Recognition of a bacterial acylphosphatase by a nanobody

An isoleucine stands on a β-strand of this bacterial acylphosphatase with a glutamate two places before it and a lysine two places after, presenting a hydrophobic patch between opposite charges. Neighbouring strands and a helix complete the site. Every structure and every effect on binding described here is computed, and none is measured.

The target sequence is MNQTNIIGVKVLILGKVQGVGYRQWTVRKARELGLKGWVRNLSNGHVEATFEGEKNIIEQMIKSCHTGPSNARVTEVIVKTKTPDFLEGFEIKFDG

The starting nanobody is DVQLVESGGGLVQPGGSLRLSCAASGDTDYIATMGWYRQAPGKQRELVATISDGGSTKYADSVKGRFTISRDNAKNTVYLQMNSLRPEDTAVYYCNAKFIRVGGPDKNYWGQGTLVTVSS

Predicted structure:
């Protein structure tokens, strides 16, 4: 395995994003891209995710988050860097 | 939503010092940058200083060496230590918090302002 530079981000997704399959879409897309992290619903109606991986792949994922699944209406995607937790997979986390 | 409350303004003589504080509340976990801007009477609002959540700072040329921005992450508070104050520093000072938005302009929140008057 070649050495990789792993970075982390956390992402807040606003809009009509709950009840539309967003978390399941996120798990599928993140696993397809080889990203680690998690996704969850927040009580305020937003979706929150973390992604850990190579910078270019994370940028690709963030762009995809602005689209989401077909029934989603994403209005904003807010991003902030974070220290990776070096997670081993990508899962749905308990609501926050 | 983020709410910002400034404090610490007042009247001070030239050469004096003041320390401004800005406390943030609300959805503070996603703030990327906090900072201070100022607006003198009849002039446009201008950048004074910014600090990122990682501690990186930027200053306007007019305040370098005199002002220091700092951040207390535990208190969600940013400070501006203003030394060697001059009459041209007289302005309303506004706290700013910036969120980085993908696919659009960054989102900015502002405080109500605190007045600093430098006069003999």

Numbering runs sequentially along each chain and follows no antibody scheme. The isoleucine is target I78, flanked by E76 and K80. The binder's CDR3 runs along this strand, CDR1 lies across the adjoining sheet, and CDR2 reaches K80. Mutations are always in the binder, and each design is compared with the parent sequence, the best one so far.

For the variant with Y30M, I31W, F99S and V102W, the predicted strength of binding shrinks sharply. In the parent's CDR1, Y30 rests on target K10, V11, L12, E48 and I78 and hydrogen-bonds to E48, while the I31 backbone bonds to K80. In CDR3, F99 covers target I78, and V102 sits among I62, H66, V77 and V79. The variant has no reliable pose, so the damage cannot be assigned.

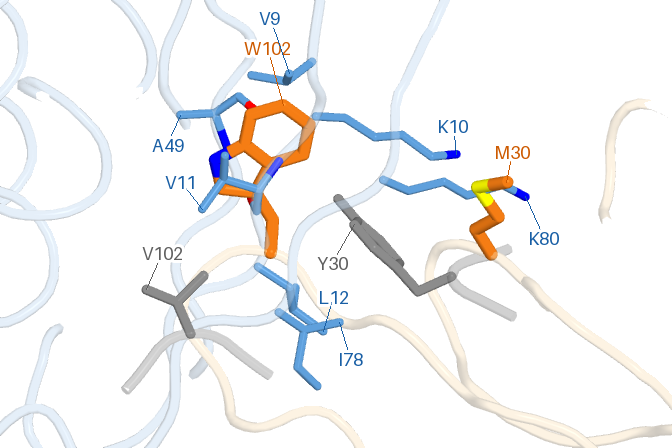
V102W and Y30M are laid onto the parent pose near target K10, L12 and I78, with old side chains gray, new ones orange and target residues blue. Here and below, any dashes link polar atoms that lie close in one sampled model; a bond that most other predictions lack is treated as absent in the text.

Following D53Q and R101N, the binder is predicted to bind much less tightly. D53 in CDR2 forms a salt bridge with target K80, and R101 in CDR3 forms another with E76. Neutral amides can sustain neither, which may be why no convincing complex emerges.

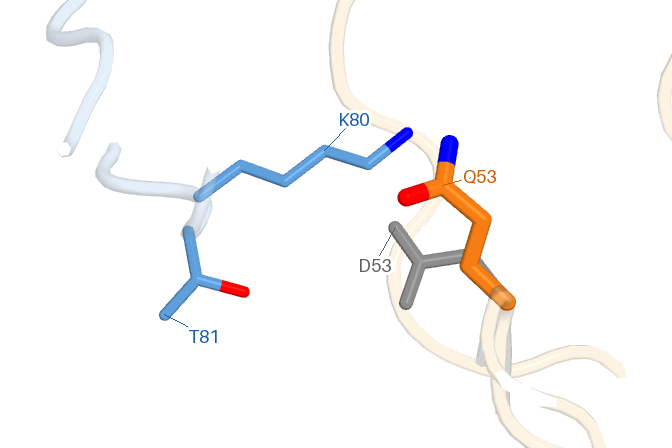
D53Q is laid onto the parent pose beside target K80 and T81.

Should the binder carry Y30I, D53T, F99P and R101T, its computed affinity falls steeply. The same charges disappear, along with the aromatic rings that flank target I78, and proline restricts the CDR3 backbone. With the pose uncertain, any of these could be responsible.

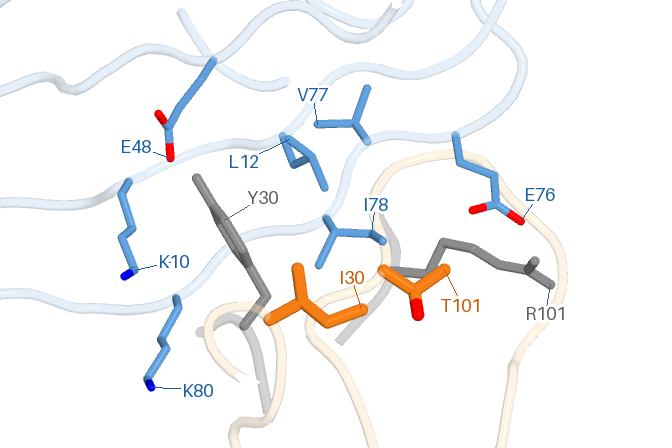
Y30I and R101T are laid onto the parent pose near target L12, E48, E76 and I78.

Together, Y30V, D53Y, F99L and V102I severely compromise predicted affinity. The changes at 99 and 102 preserve hydrophobic character, but valine lacks tyrosine's reach toward target E48, and Y53 offers K80 no negative charge. The binder finds no dependable placement.

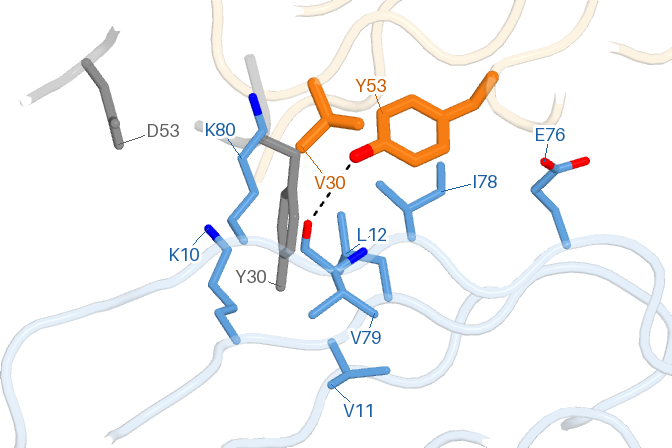
Y30V and D53Y are shown with target K10, L12, I78 and K80.

Against the target, the variant with D29G, Y30K, I100W and V102G is predicted to perform far worse than the parent sequence. The parent's D29 backbone bonds to target K80, while I100 and V102 pair their backbones with V79 and V77, as strands do in a sheet. Glycines may loosen this arrangement and tryptophan may crowd it, although no trustworthy pose is available to confirm either idea.

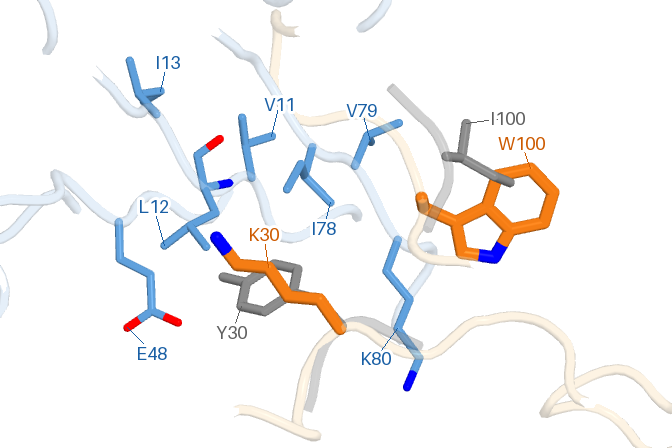
Y30K and I100W are laid onto the parent pose near target L12, E48 and V79.

With D29E, Y30K, I31D and K107H, modelled binding strength drops sharply. Charged groups replace the CDR1 ring and its hydrophobic neighbour, while histidine, mostly neutral, is a poor substitute in the salt bridge from CDR3's K107 to target E76. The binding geometry is left unresolved.

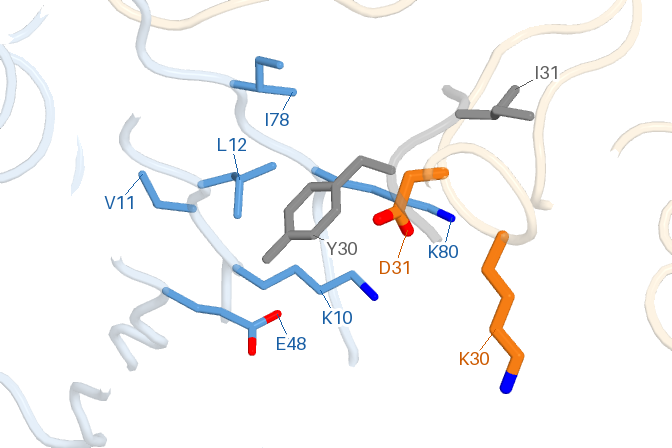
Y30K and I31D are laid onto the parent pose near target K10, E48 and K80.

After K58N, F99Q, R101V and N108D, the binder is expected to hold the target far less tightly. K58 in CDR2 and N108 in CDR3 have no lasting target contacts. The other mutations remove a ring from target I78 and a positive charge from E76, making them likelier causes, but the variant cannot be placed with confidence. The starting sequence remains the parent.

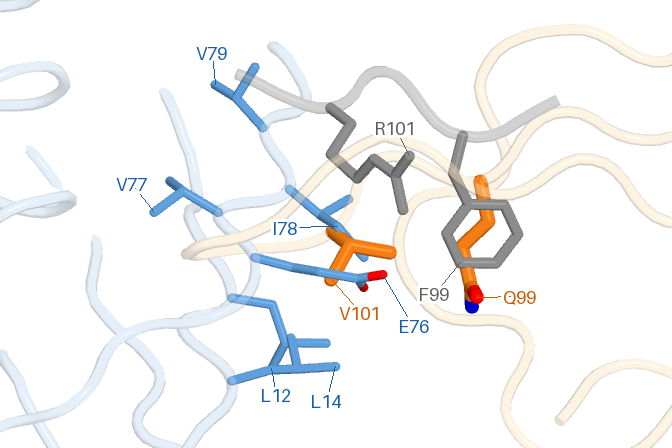
R101V and F99Q are laid onto the parent pose near target E76, V77 and I78.

If the binder carries G103F, its predicted affinity rises. Glycine at this CDR3 position only grazes H66 on the target helix, whereas phenylalanine lies against it. The added ring contact apparently outweighs the loss of a hydrogen bond from the V102 backbone to H66. This design becomes the parent sequence.

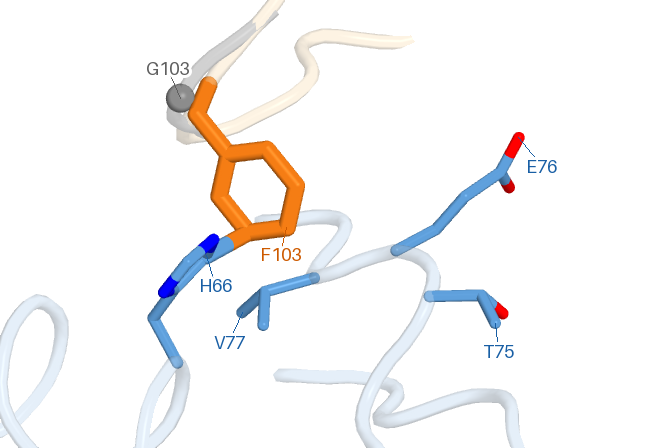
G103F is shown with target H66, T75, E76 and V77.

The mutations Y30F, K58N, F103G and K107R lower computed affinity. F30 stays on the target sheet but, lacking a hydroxyl, loses the parent's hydrogen bonds to E48 and the V11 backbone. G103 gives up the packing on target H66, although the V102 backbone bond to it returns. R107 keeps the bridge to E76, and position 58 stays out of contact. The changes at 30 and 103 are thus the probable costs.

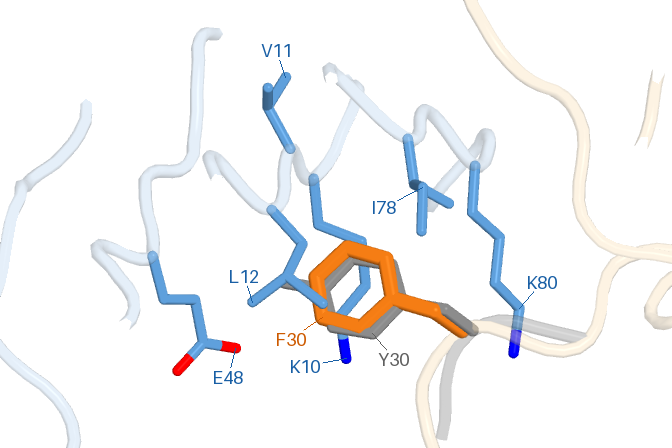
Y30F is shown with target K10, V11, L12, E48 and I78.

The I31D variant is predicted to perform far worse than the parent sequence. No credible pose survives this single change, even though I31 bonds to target K80 through its backbone, which aspartate shares. The contacts do not explain the result; the isoleucine may help hold CDR1 in shape.

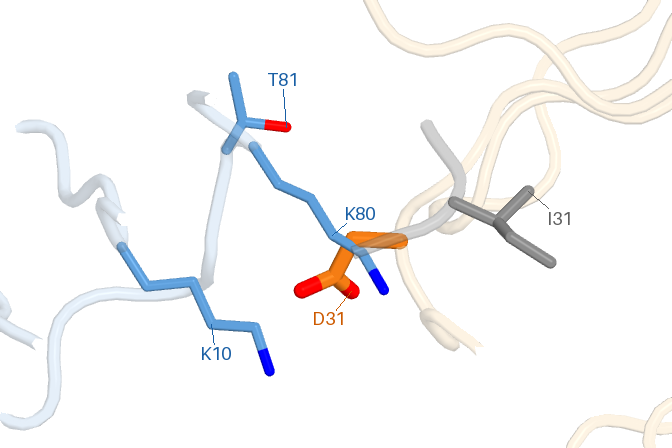
I31D is laid onto the parent pose near target K10, K80 and T81.

For the V102L variant, the computed strength of binding shrinks greatly. Leucine keeps the backbone pairing with target V77 and still touches I62, but its contact with V79 is gone, as is that of binder I100. Leucine branches farther from the backbone than valine and may fit this groove poorly, despite their similar chemistry.

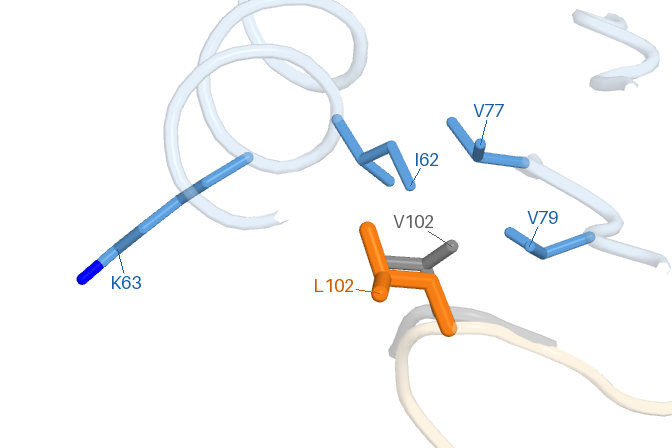
V102L is shown with target I62, K63, V77 and V79.

Following Y30M, I31G, V102I and F103S, the binder should, by prediction, bind much less tightly. Methionine cannot reproduce the tyrosine's bonds to target V11 and E48, glycine makes CDR1 more flexible, and serine offers little surface to H66. In the absence of a firm pose, these effects cannot be separated from that of enlarging residue 102.

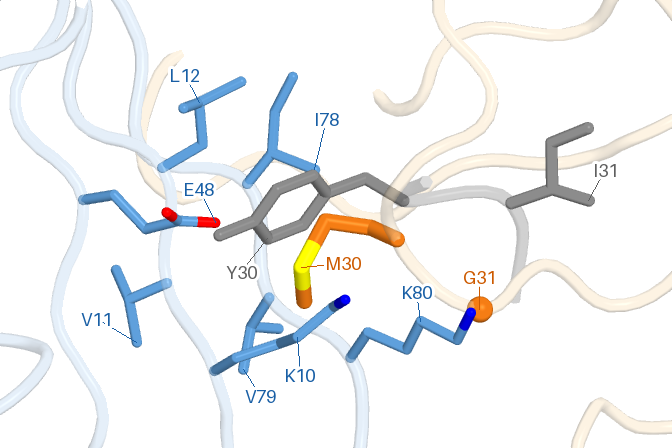
Y30M and I31G are laid onto the parent pose near target V11, L12, E48 and K80.

With D29E, Y30K, F99S and R101Y in place, expected affinity falls steeply. Both rings beside target I78 give way to polar side chains, K30 brings a like charge near target K10, and position 101 can no longer form a salt bridge with E76. These are plausible penalties, but the complex is too uncertain to distinguish them.

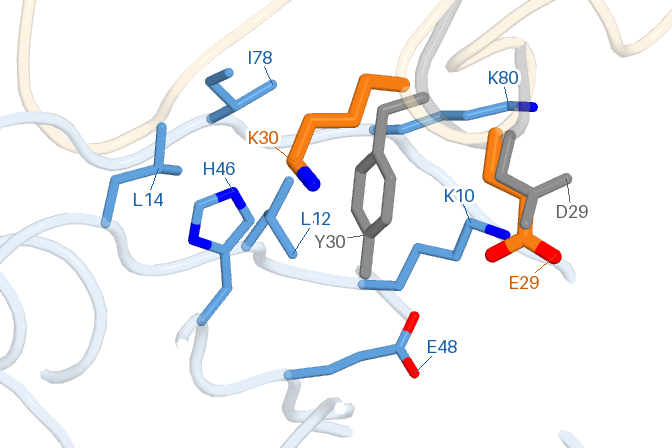
Y30K and D29E are laid onto the parent pose near target K10, L12, E48 and K80.

The pair I31E and I100L badly compromises modelled affinity and leaves no settled pose. An acid again occupies position 31, echoing I31D. Leucine also alters the branching of the residue that pairs with and rests on target V79, so either mutation could contribute.

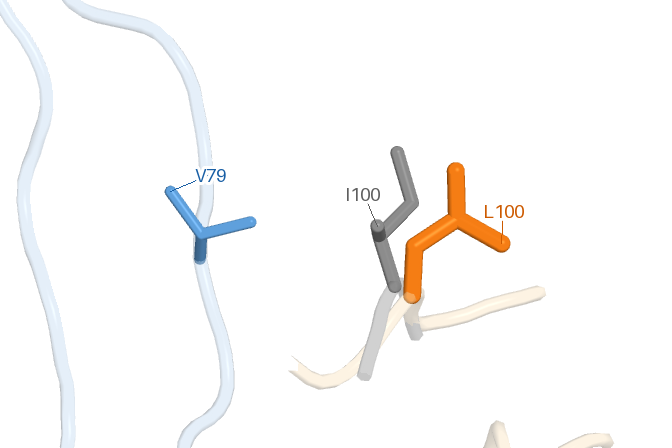
I100L is laid onto the parent pose beside target V79.

Against the target, the variant with R101Y and F103Y is computed to perform worse than the parent sequence. Y101 trades the E76 salt bridge for packing on target E76 and I78. Y103 spreads from H66 across V74 to V77 and pairs its backbone with V77, while binder D27 and P105 gain contacts with target N44 and E76. These additions do not explain the decline, and they show that a more extensive interface need not be a better one.

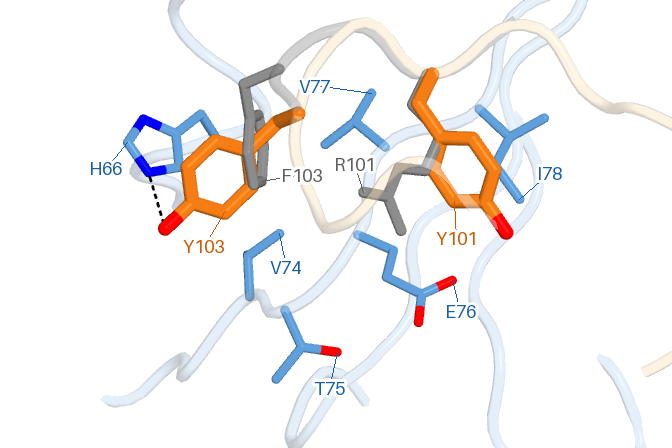
F103Y and R101Y are shown with target H66, V74, E76, V77 and I78.

For the combination of Y30F, I31Q, I100M and F103Y, predicted binding weakens greatly. The hydroxyl that serves target V11 and E48 is removed, another is added near H66, and flexible side chains replace the isoleucines facing V79 and K80. No clear pose results, and the parent sequence is still the G103F design.

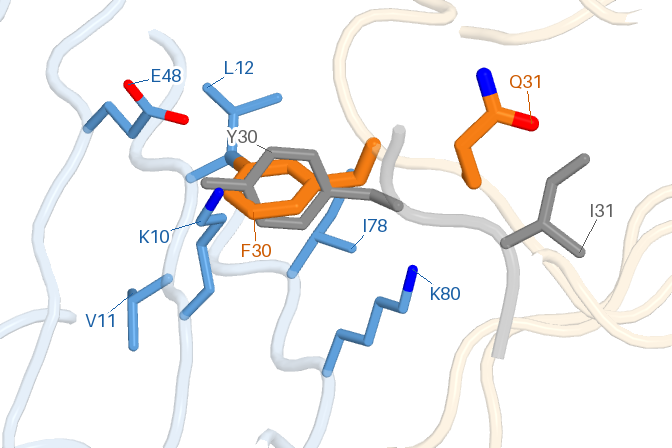
Y30F and I31Q are laid out beside target V11, L12, E48 and K80.

Following F99M, R101N, V102R and K107R, the binder is predicted to bind more tightly. R102 keeps the backbone pairing with target V77, lays its long hydrocarbon stem on I62 and V79, and reaches a new salt bridge with E59 on the helix. M99 still covers target I78. N101 loses its bridge to E76 but packs on E76 and I78 and bonds to the V77 backbone, while R107 maintains its own bridge and adds contact with I78. Binder F103 gains target I62, and I100 loses its packing on V79. The E59 bridge is an attractive explanation, though no design isolates it. All these mutations pass into the parent sequence.

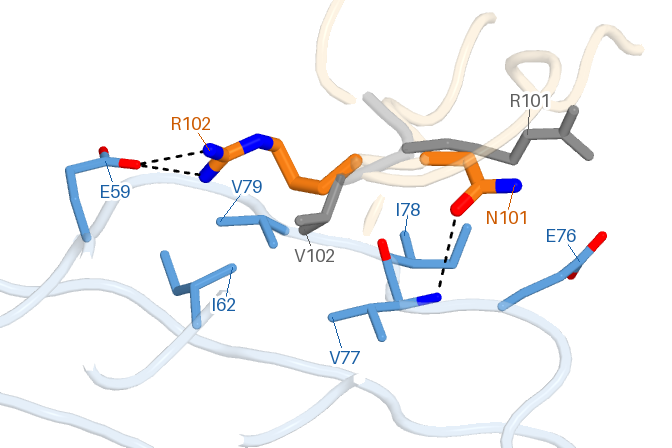
V102R and R101N are shown with target E59, I62, E76, V77 and V79.

Should the binder also carry T33I and N101V, its predicted affinity rises. Position 33 in CDR1 has no persistent target contact before or after. V101 still rests on target E76 but gives up I78 and the bond to V77, and F103 loses a contact with V77. The contacts therefore do not account for the gain. Valine's preference for strand conformations or isoleucine's support of the loops may help, and both mutations are kept.

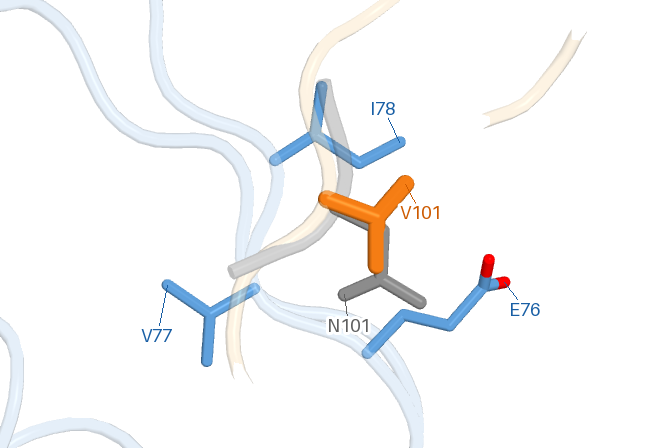
N101V is shown with target E76, V77 and I78.

This design is the best overall, with a confidently modelled interface and far better predicted binding than the start. It carries T33I, F99M, R101V, V102R, G103F and K107R.

Its sequence is DVQLVESGGGLVQPGGSLRLSCAASGDTDYIAIMGWYRQAPGKQRELVATISDGGSTKYADSVKGRFTISRDNAKNTVYLQMNSLRPEDTAVYYCNAKMIVRFGPDRNYWGQGTLVTVSS

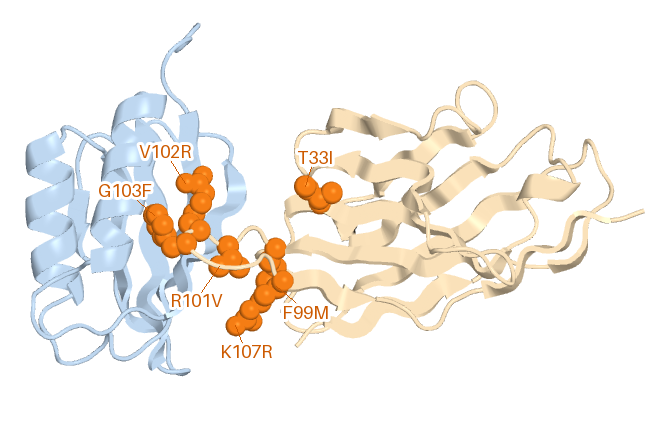
The final complex shows the target in pale blue, the binder in pale orange and the side chains that differ from the start as orange spheres.

For this target, the predictions favor a CDR3 that pairs its backbone with target V77 and V79 through positions 102 and 100. They favor phenylalanine at 103 against the helix at I62, K63 and H66, and a hydrophobic residue at 99 over I78. The best design places arginines at 102 and 107 to meet target E59 and E76, and with that arrangement a small valine suffices at 101.

Elsewhere, the predictions favor keeping Y30, whose ring covers the target sheet and whose hydroxyl suits E48, and keeping I31 and D53 beside target K80. Every design that replaces Y30, D53 or I100 fares worse, although always with other mutations present. The clearest things to avoid are aspartate at 31 and leucine at 102, each of which alone causes a large predicted loss.